The binder covers two neighbouring surfaces of its target, a VapC family toxin from a Nostocaceae type II toxin-antitoxin system: a helical face that mixes hydrophobic and charged side chains, and a hydrophobic patch beside a beta strand.

Target sequence: MVILKFYNALKLSVGSSNIFITTVTLEEQLKGRLASISKCAIKPELLAVAHRNLRITQIYFCSMNLLEFDDAAYNSYQRLRQQKIQVGTQDLRIAAIALAKRAIVVTRNQKDFSKVPNLCLEYWTIDGYS

Starting minibinder sequence: SVEEFISSVREIAQEIFRGGPILIPLRSGRARREGPSADPLEIVRRFFRRALRLAREEFSPEEVEEVKRAMREILEELERELQ

Modelled complex:
């Protein structure tokens, strides 16, 4: 019932936030968690940690609003592919969602996303990386 | 245990901070915003608020204070990475 409590709390707060993440990112994160659980199947202490990480990942995504890779995003994605932009497939899908939804992409990976034409980007000043 | 919880929260906070981009739909009549509401630390803080609610349900008040201290330390570490 902890999951239902978090879902209900998220539902009550959705109207106050315009920050979104994509189902492409959700897919990537869940694949990683399931792979960790599979690797740990015979080591009980590691398996418990892998399951805890899955639960806390679920809490994170329930705190976020999600944008989906829908038909409009697919059409945008196909147009971008025809331009042969040298960006990874998952990043291109994220960019296609942003274009279809007229959304600003906020990222620390400015280099790849700046290759996408007409994409609105926002950056932080990232000085002094160590 | 609370130590395992903190370890998981730290790992996921780092993944949020270094993870994929966030999207902010443009709203009618508003200029684009720069600032705290769009930075990765604000997303981590939102995650921490939710995770802290779970910690309060599962741990003693003393252990919850330990979680809060760890979350502050994690945020300080991530802030240094932005510098």
């Amino acid at each position: 019932m902890v999951i239902l409590k978090f879902y209900n709390a998220l539902k009550l707060s959705v109207g106050s936030s315009n920050i979104f993440i994509t189902t492409v990112t959700l897919e990537e994160q869940l694949k990683g968690r399931l792979a960790s659980i599979s690797k740990c199947a015979i080591k009980p202490e590691l398996l418990a940690v892998a399951h805890r990480n899955l639960r806390i990942t679920q809490i994170y995504f329930c705190s976020m609003n999600l944008l989906e890779f829908d038909d409009a995003a697919y059409n945008s994605y196909q147009r971008l592919r025809q331009q042969k932009i040298q960006v990874g497939t998952q990043d291109l899908r994220i960019a296609a969602i942003a274009l279809a939804k007229r959304a600003i992409v906020v990222t620390r990976n400015q280099k790849d996303f700046s290759k996408v034409p007409n994409l609105c980007l926002e950056y932080w000043t990232i000085d002094g990386y160590s | 245990s609370v130590e395992e919880f903190i370890s998981s929260v730290r790992e996921i906070a780092q993944e949020i901070f270094r993870g994929g981009p966030i999207l902010i739909p443009l709203r009618s009549g508003r200029a684009r915003r720069e600032g705290p509401s769009a930075d990765p630390l604000e997303i981590v803080r939102r995650f921490f608020r939710r995770a802290l609610r779970l910690a309060r349900e599962e741990f003693s008040p003393e252990e919850v204070e330990e979680v809060k201290r760890a979350m502050r330390e994690i945020l300080e570490e991530l802030e240094r990475e932005l510098q």

The binder's first and third helices lie against target Ile56 and Tyr60, with binder Glu11 and Glu15 forming salt bridges to target Arg33. A short binder strand, residues 22 to 25, hydrogen-bonds to the backbone of target Phe20, Ile104 and Val106. All structures and outcomes here are computed predictions, so real binding may differ.

## Round 1: positions 33 and 47

With Arg33 to Met and Phe47 to Tyr, the binder is predicted to bind less strongly than the starting design, which remains the current lead. Binder Arg33 has no steady target contact, while Phe47, in the third helix, rests on target Ile56 and Tyr60. An added hydroxyl may be awkward to bury there, but the variant has no reliable placement to confirm this.

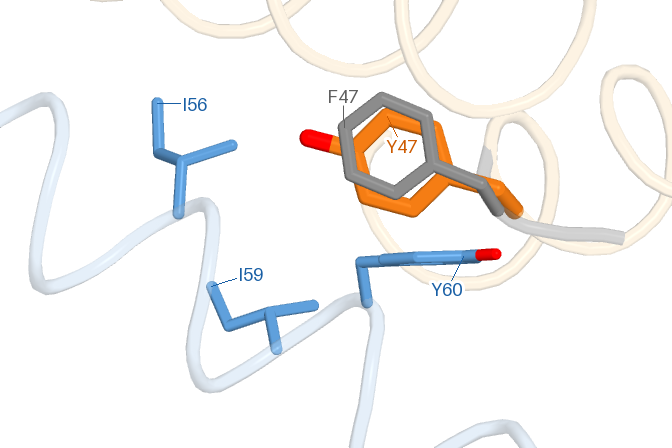
Phe47 to Tyr, overlaid on the earlier pose, with the old side chain gray, the new one orange and target Ile56, Ile59 and Tyr60 blue. Dashes in these pictures mark polar contacts in a single prediction; some don't hold up in repeat predictions, and the text doesn't count them.

## Round 2: positions 27 and 46

When you put Arg27 to Lys and Arg46 to His into the binder, predicted affinity roughly holds, and the lead stays. Loop residue 27 only grazes target Asn18 either way. His46 gives up a hydrogen bond to target Ser17 and merely brushes target Ser63 and Met64, suggesting that the bond contributes little.

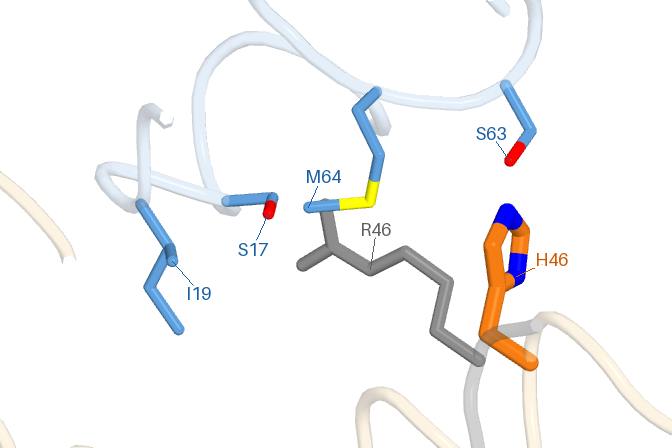
Arg46 to His beside target Ser17, Ser63 and Met64.

## Round 3: positions 8, 22 and 24

The modelled affinity conferred by Ser8 to Ala, Ile22 to Leu and Ile24 to Val far exceeds that of the current lead, and all three are carried forward.

The binder shifts its position. In the first helix, Ser8's hydrogen bond to target Asn53 gives way to Ala8 packing against target Phe6, which binder Phe5 and Val9 now also reach. In the strand, Leu22 keeps target Ile19 and adds target Ile21. Both strand residues stop packing against target Val106 but retain their backbone hydrogen bonds. Burying the aromatic ring plausibly helps, although no single substitution can take the credit.

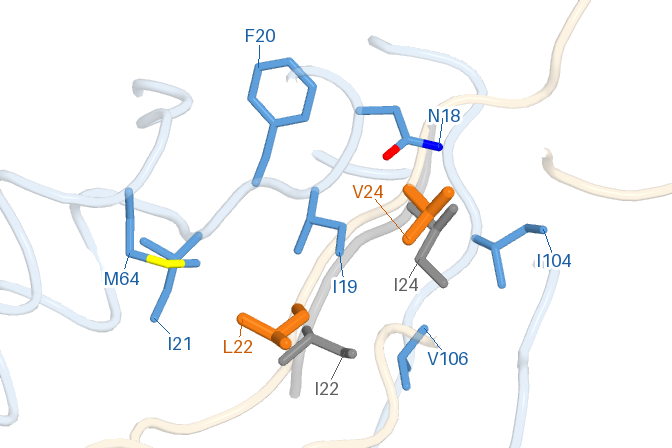
Ile22 to Leu and Ile24 to Val among target Ile19, Ile21, Ile104 and Val106.

## Round 4: positions 19 and 23

Judged against the current lead, the variant with Gly19 to Val and Leu23 to Met has a far looser predicted hold and is dropped. Gly19 ends the first helix close to target Ile21, Thr25 and Gln29, while Leu23 nestles among target Thr22, Leu67, Ile97, Ala98 and Ala103. The variant cannot be placed reliably. Branched valine may crowd the helix end, or methionine may fit the pocket less well.

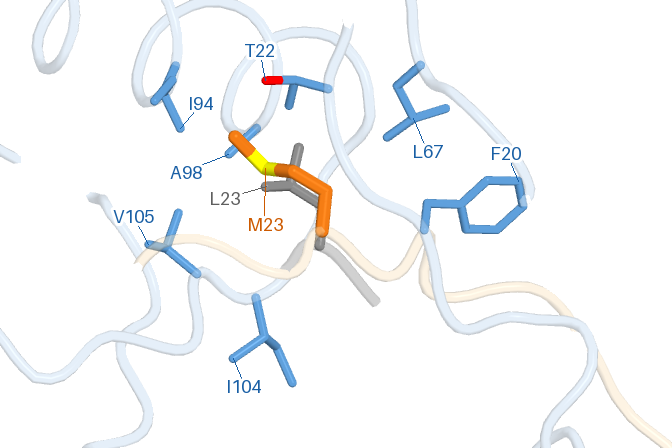
Leu23 to Met near target Phe20, Thr22, Leu67 and Ala98.

## Round 5: positions 8, 43 and 81

With Ala8 to Pro, Ile43 to Thr and Glu81 to Arg, binding is expected to deteriorate sharply, so the lead stands. In the lead, Ala8 meets target Phe6, Ile43 meets target Ser13 and Val14, and Glu81 lies near target Arg108. The new contacts are uncertain, but proline could disrupt the first helix, threonine offers less hydrophobic surface, and arginine could repel its target counterpart.

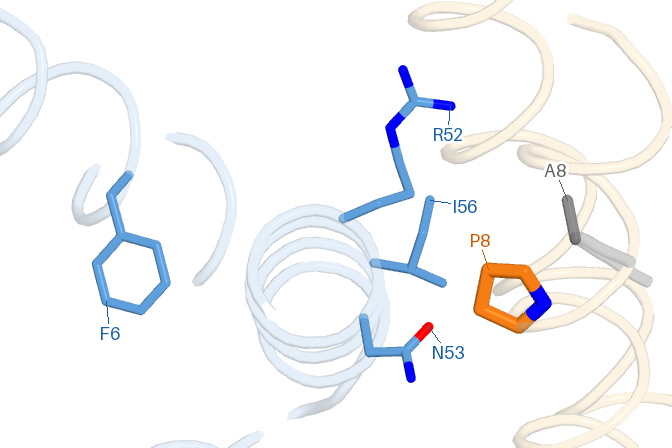
Ala8 to Pro near target Phe6, Arg52, Asn53 and Ile56.

## Round 6: positions 15, 16 and 41

Consider Glu15 to Lys, Ile16 to Ser and Leu41 to Phe. Computed affinity is greatly lowered, and none is kept. Lys15 replaces a salt bridge with a like charge beside target Arg33. Ser16 hydrogen-bonds to target Tyr60 but loses isoleucine's contact with target Leu10, while residue 41 makes no lasting contact. The binder shifts, and its residues 5, 8 and 9 leave target Phe6. Repulsion and lost packing may both contribute.

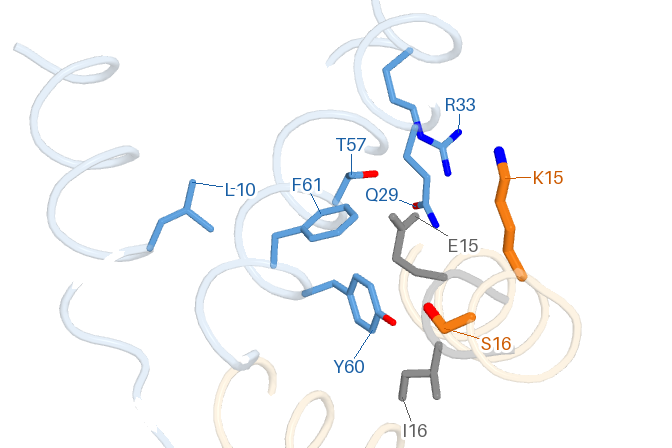
Glu15 to Lys and Ile16 to Ser facing target Leu10, Arg33, Thr57 and Tyr60.

## Round 7: positions 25 and 76

The variant carrying Pro25 to Asn and Glu76 to Asp is predicted to bind much less strongly than the current lead and is set aside. Pro25 lies against target Phe20, whereas Glu76, in the fourth helix, has no steady partner on the target. No dependable complex emerges. Asparagine may sacrifice both proline's nonpolar surface and its rigidity, though aspartate could also weaken the helix.

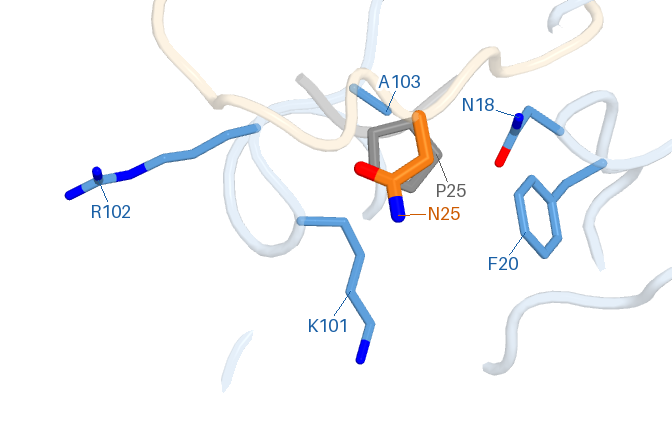
Pro25 to Asn beside target Asn18, Phe20 and Arg102.

## Round 8: positions 15 and 35

When you introduce Glu15 to Leu and Gly35 to Ser, predicted affinity rises, and this variant becomes the current lead. Leu15 forfeits the salt bridge to target Arg33 and the hydrogen bond to target Thr57, and settles against target Gln29, Ile56 and Tyr60. Nonpolar packing seems to repay the loss, perhaps because binder Glu11 still pairs with that arginine. Residue 35, in the second helix, has no steady contact in either form, though an indirect effect is possible.

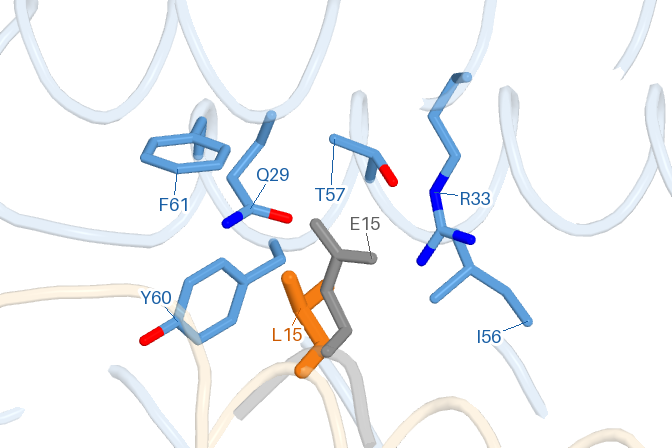
Glu15 to Leu among target Gln29, Arg33, Ile56 and Tyr60.

## Round 9: positions 22 and 34

The computed affinity conferred by Leu22 to Asn and Glu34 to Val trails far behind that of the current lead, which is retained. Leu22 sits against target Ile19 and Ile21 while its backbone pairs with target Val106; Glu34 has no regular contact. The variant's placement is unresolved, but a polar amide in this hydrophobic site is a likely liability.

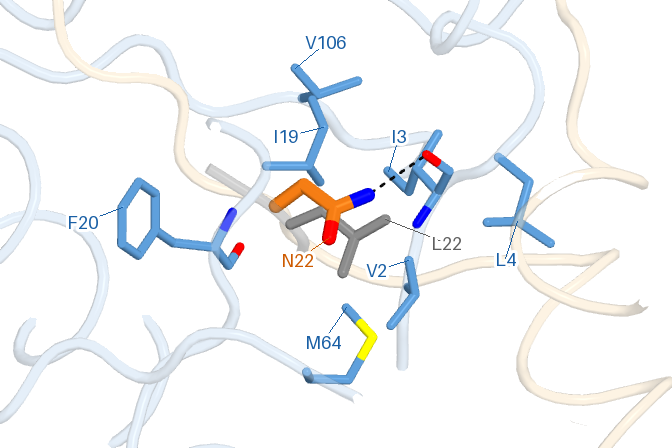
Leu22 to Asn near target Ile19, Phe20, Met64 and Val106.

## Round 10: positions 26 and 28

Judged against the current lead, Leu26 to Ile with Ser28 to Asp gives a modelled hold that is about as firm, and neither is adopted. In the loop after the strand, Ile26 preserves the backbone hydrogen bond to target Arg102 and the packing against target Arg102, Ile104 and Cys120, adding target Ala103. Residue 28 stays unengaged. Either hydrophobic isomer appears to serve at 26.

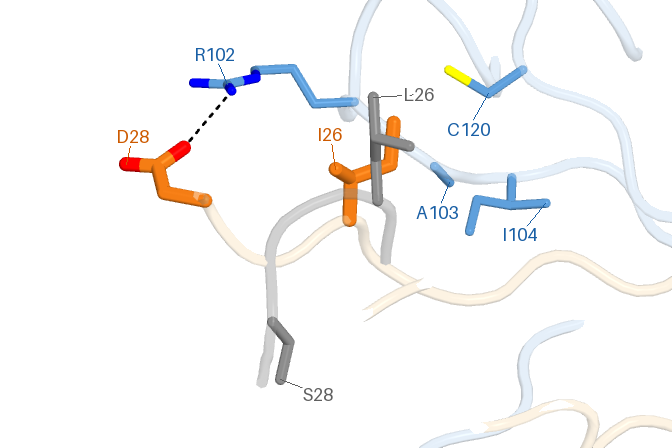
Leu26 to Ile and Ser28 to Asp with target Arg102, Ala103, Ile104 and Cys120.

## Round 11: positions 11 and 15

For Glu11 to His with Leu15 to Asp, predicted binding deteriorates steeply, leaving the lead unchanged. His11 loses the salt bridge to target Arg33 and the packing against target Asn53 and Ile56. Asp15 takes over the bridge but abandons leucine's contacts with target Gln29, Ile56 and Tyr60. The binder shifts, pulling its Phe5 and Ala8 off target Phe6. Relocating the charge pair apparently cannot make up for the lost packing.

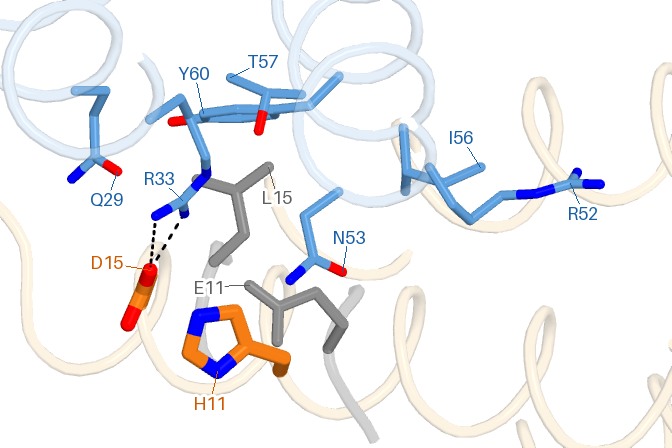
Glu11 to His and Leu15 to Asp facing target Arg33, Asn53, Ile56 and Tyr60.

## Round 12: positions 15, 22 and 46

Consider Leu15 to Lys, Leu22 to Ile and Arg46 to Glu. Expected affinity is lowered, and the lead stays. Lys15 hydrogen-bonds to target Gln29 and Thr57 but brings positive charge near target Arg33, whose bridge to binder Glu11 disappears. Ile22 exchanges target Ile21 for target Trp124, and Glu46 touches target Ser13 without arginine's hydrogen bond to its backbone. The charge conflict echoes round 6, but is again only one possible cause.

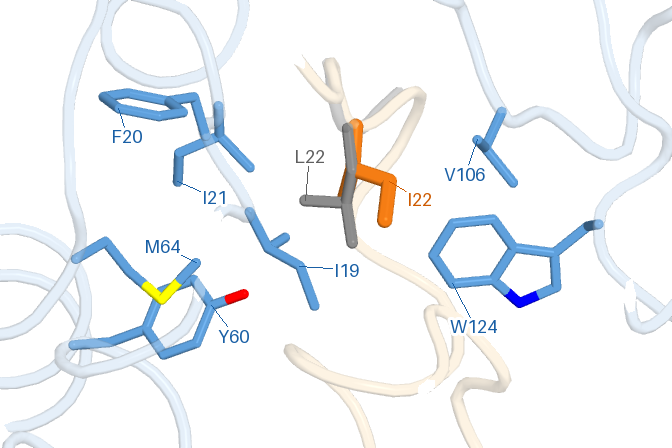
Leu22 to Ile among target Ile19, Ile21, Val106 and Trp124.

## Round 13: positions 15, 16 and 18

With Leu15 to Tyr, Ile16 to Leu and Arg18 to His, the binder is predicted to bind less strongly than the current lead, so none is retained. Tyr15 adds hydrogen bonds to target Arg33, Thr57 and Tyr60 but leaves target Ile56. Leu16 reaches target Leu10, and His18 eases a like-charge encounter with target Arg108. Elsewhere, the binder's strand loses packing against target Phe20 and Ile21. These mixed changes do not clearly explain the result.

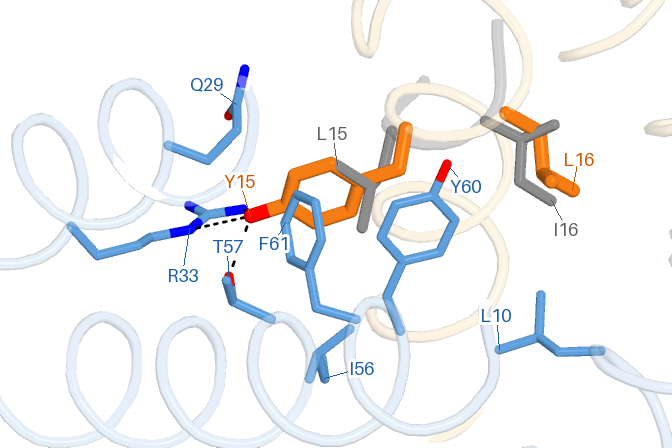
Leu15 to Tyr and Ile16 to Leu beside target Leu10, Arg33, Thr57 and Tyr60.

## Round 14: positions 12 and 19

When you put Ile12 to Ala and Gly19 to Ala into the first helix, computed affinity rises, and both join the lead. Ala12 keeps target Leu10 but releases target Phe6 and Ile56. Ala19 only skims target Gln29 and its surroundings, without glycine's backbone hydrogen bond. Meanwhile, binder Phe5, Leu15 and Pro21 gain contacts with target Val2, Thr57 and Val105, respectively. Less bulk at 12 may let the helix seat better, and alanine's helical preference may stabilize it.

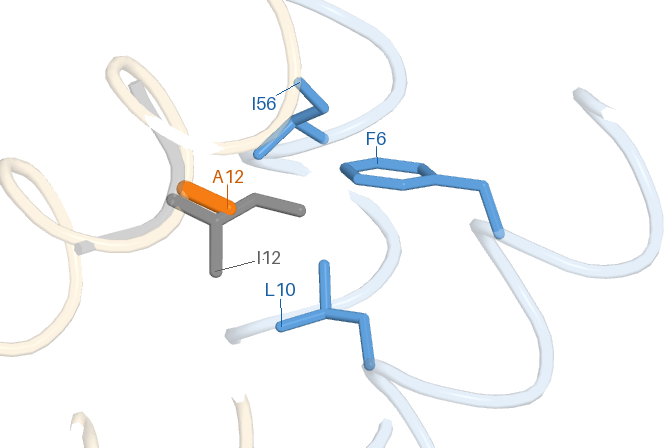
Ile12 to Ala facing target Phe6, Leu10 and Ile56.

## Round 15: positions 9, 26 and 34

The predicted affinity conferred by Val9 to Met, Leu26 to Pro and Glu34 to Gly roughly equals that of the current lead, which stays. Met9 only grazes target Phe6, where valine packs, and residue 34 remains unengaged. Pro26, lacking an amide hydrogen, still touches target Arg102 but loses the backbone bond to it and the contact with target Ile104. New packing from binder Val24 onto target Ile104 and Val106 may compensate.

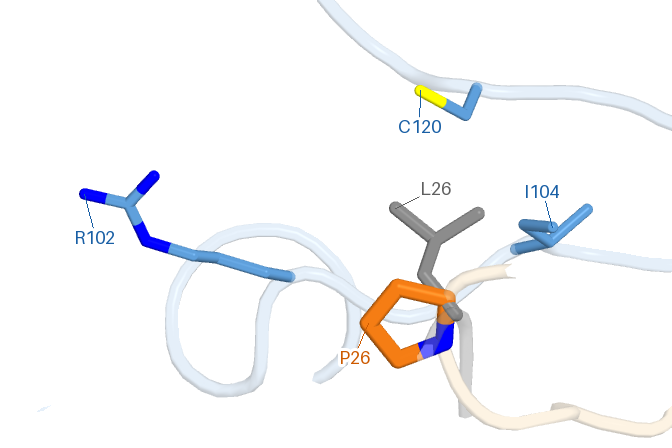
Leu26 to Pro beside target Arg102, Ile104 and Cys120.

## Round 16: positions 9 and 54

Judged against the current lead, Val9 to Met with Leu54 to Ile makes the modelled hold neither appreciably firmer nor looser, and the pair is not kept. Both positions loosen their contact with target Phe6, although Ile54, in the third helix, retains target Lys5. Gains elsewhere, including a hydrogen bond from binder Arg50 to target Ser13, may offset this.

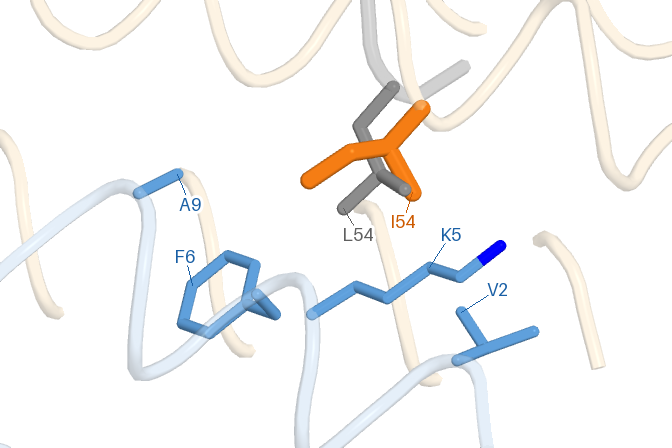
Leu54 to Ile near target Val2, Lys5, Phe6 and Ala9.

## Round 17: positions 8, 39 and 81

For Ala8 to Lys, Asp39 to Glu and Glu81 to Arg, binding is expected to deteriorate greatly, and the variant is dropped. Lys8 still meets target Phe6 and Arg52, and loop residue 39 still meets target Trp124. However, Arg81 loses glutamate's salt bridge to target Arg108, binder Glu11 switches from target Arg33 to target Arg52, and binder Val9 leaves target Phe6. Bulk and charge at 8, or charge reversal at 81, could be responsible.

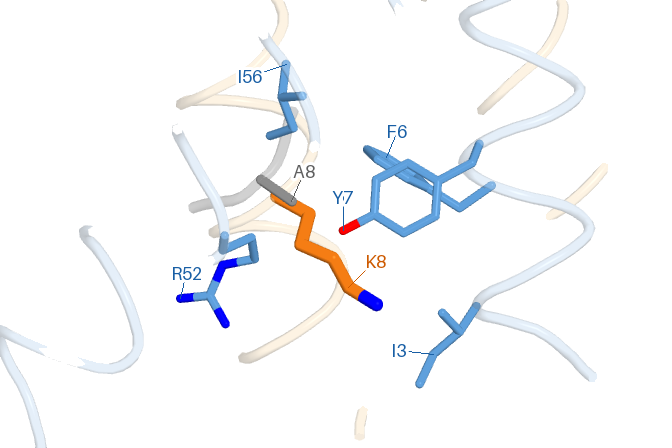
Ala8 to Lys among target Phe6, Tyr7, Arg52 and Ile56.

## What this target wants

The best design is the lead from round 14, predicted to bind far better than the start. It carries Ser8 to Ala, Ile12 to Ala, Glu15 to Leu, Gly19 to Ala, Ile22 to Leu, Ile24 to Val and Gly35 to Ser.

Final sequence: SVEEFISAVREAAQLIFRAGPLLVPLRSGRARRESPSADPLEIVRRFFRRALRLAREEFSPEEVEEVKRAMREILEELERELQ

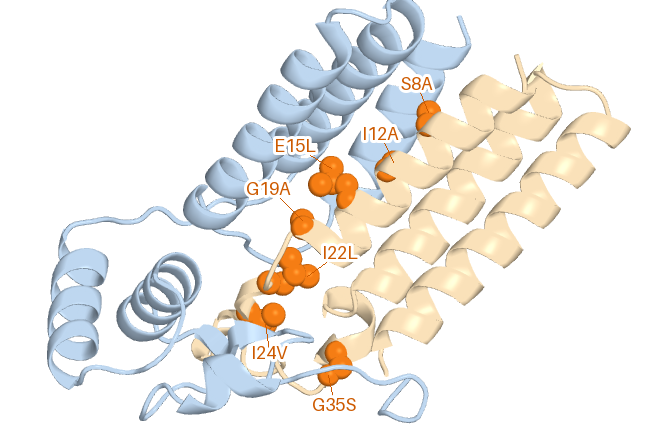
The final complex, with the target pale blue, the binder pale orange and side chains that differ from the start as orange spheres.

Because substitutions always come in groups here, individual preferences are inferences. The predictions favor a hydrophobic binder segment from Pro21 to Pro25 that pairs with the target's backbone, with Leu22 against target Ile19 and Ile21, Leu23 in the pocket by target Leu67, and Pro25 on target Phe20.

In the binder's first helix, they favor small alanines at 8, 12 and 19, glutamate at 11 for target Arg33, and aliphatic side chains at 15 and 16 against target Tyr60. Binder Phe5, Ala8 and Phe47 help cover target Phe6, while binder Glu81 complements target Arg108. Binder positions 9, 26 and 54 accept other nonpolar residues.

The changes to avoid, on these predictions, are proline or lysine at 8, polar residues at 16, 22 or 25, positive charge facing target Arg33 or Arg108, and anything that draws the first helix away from target Phe6.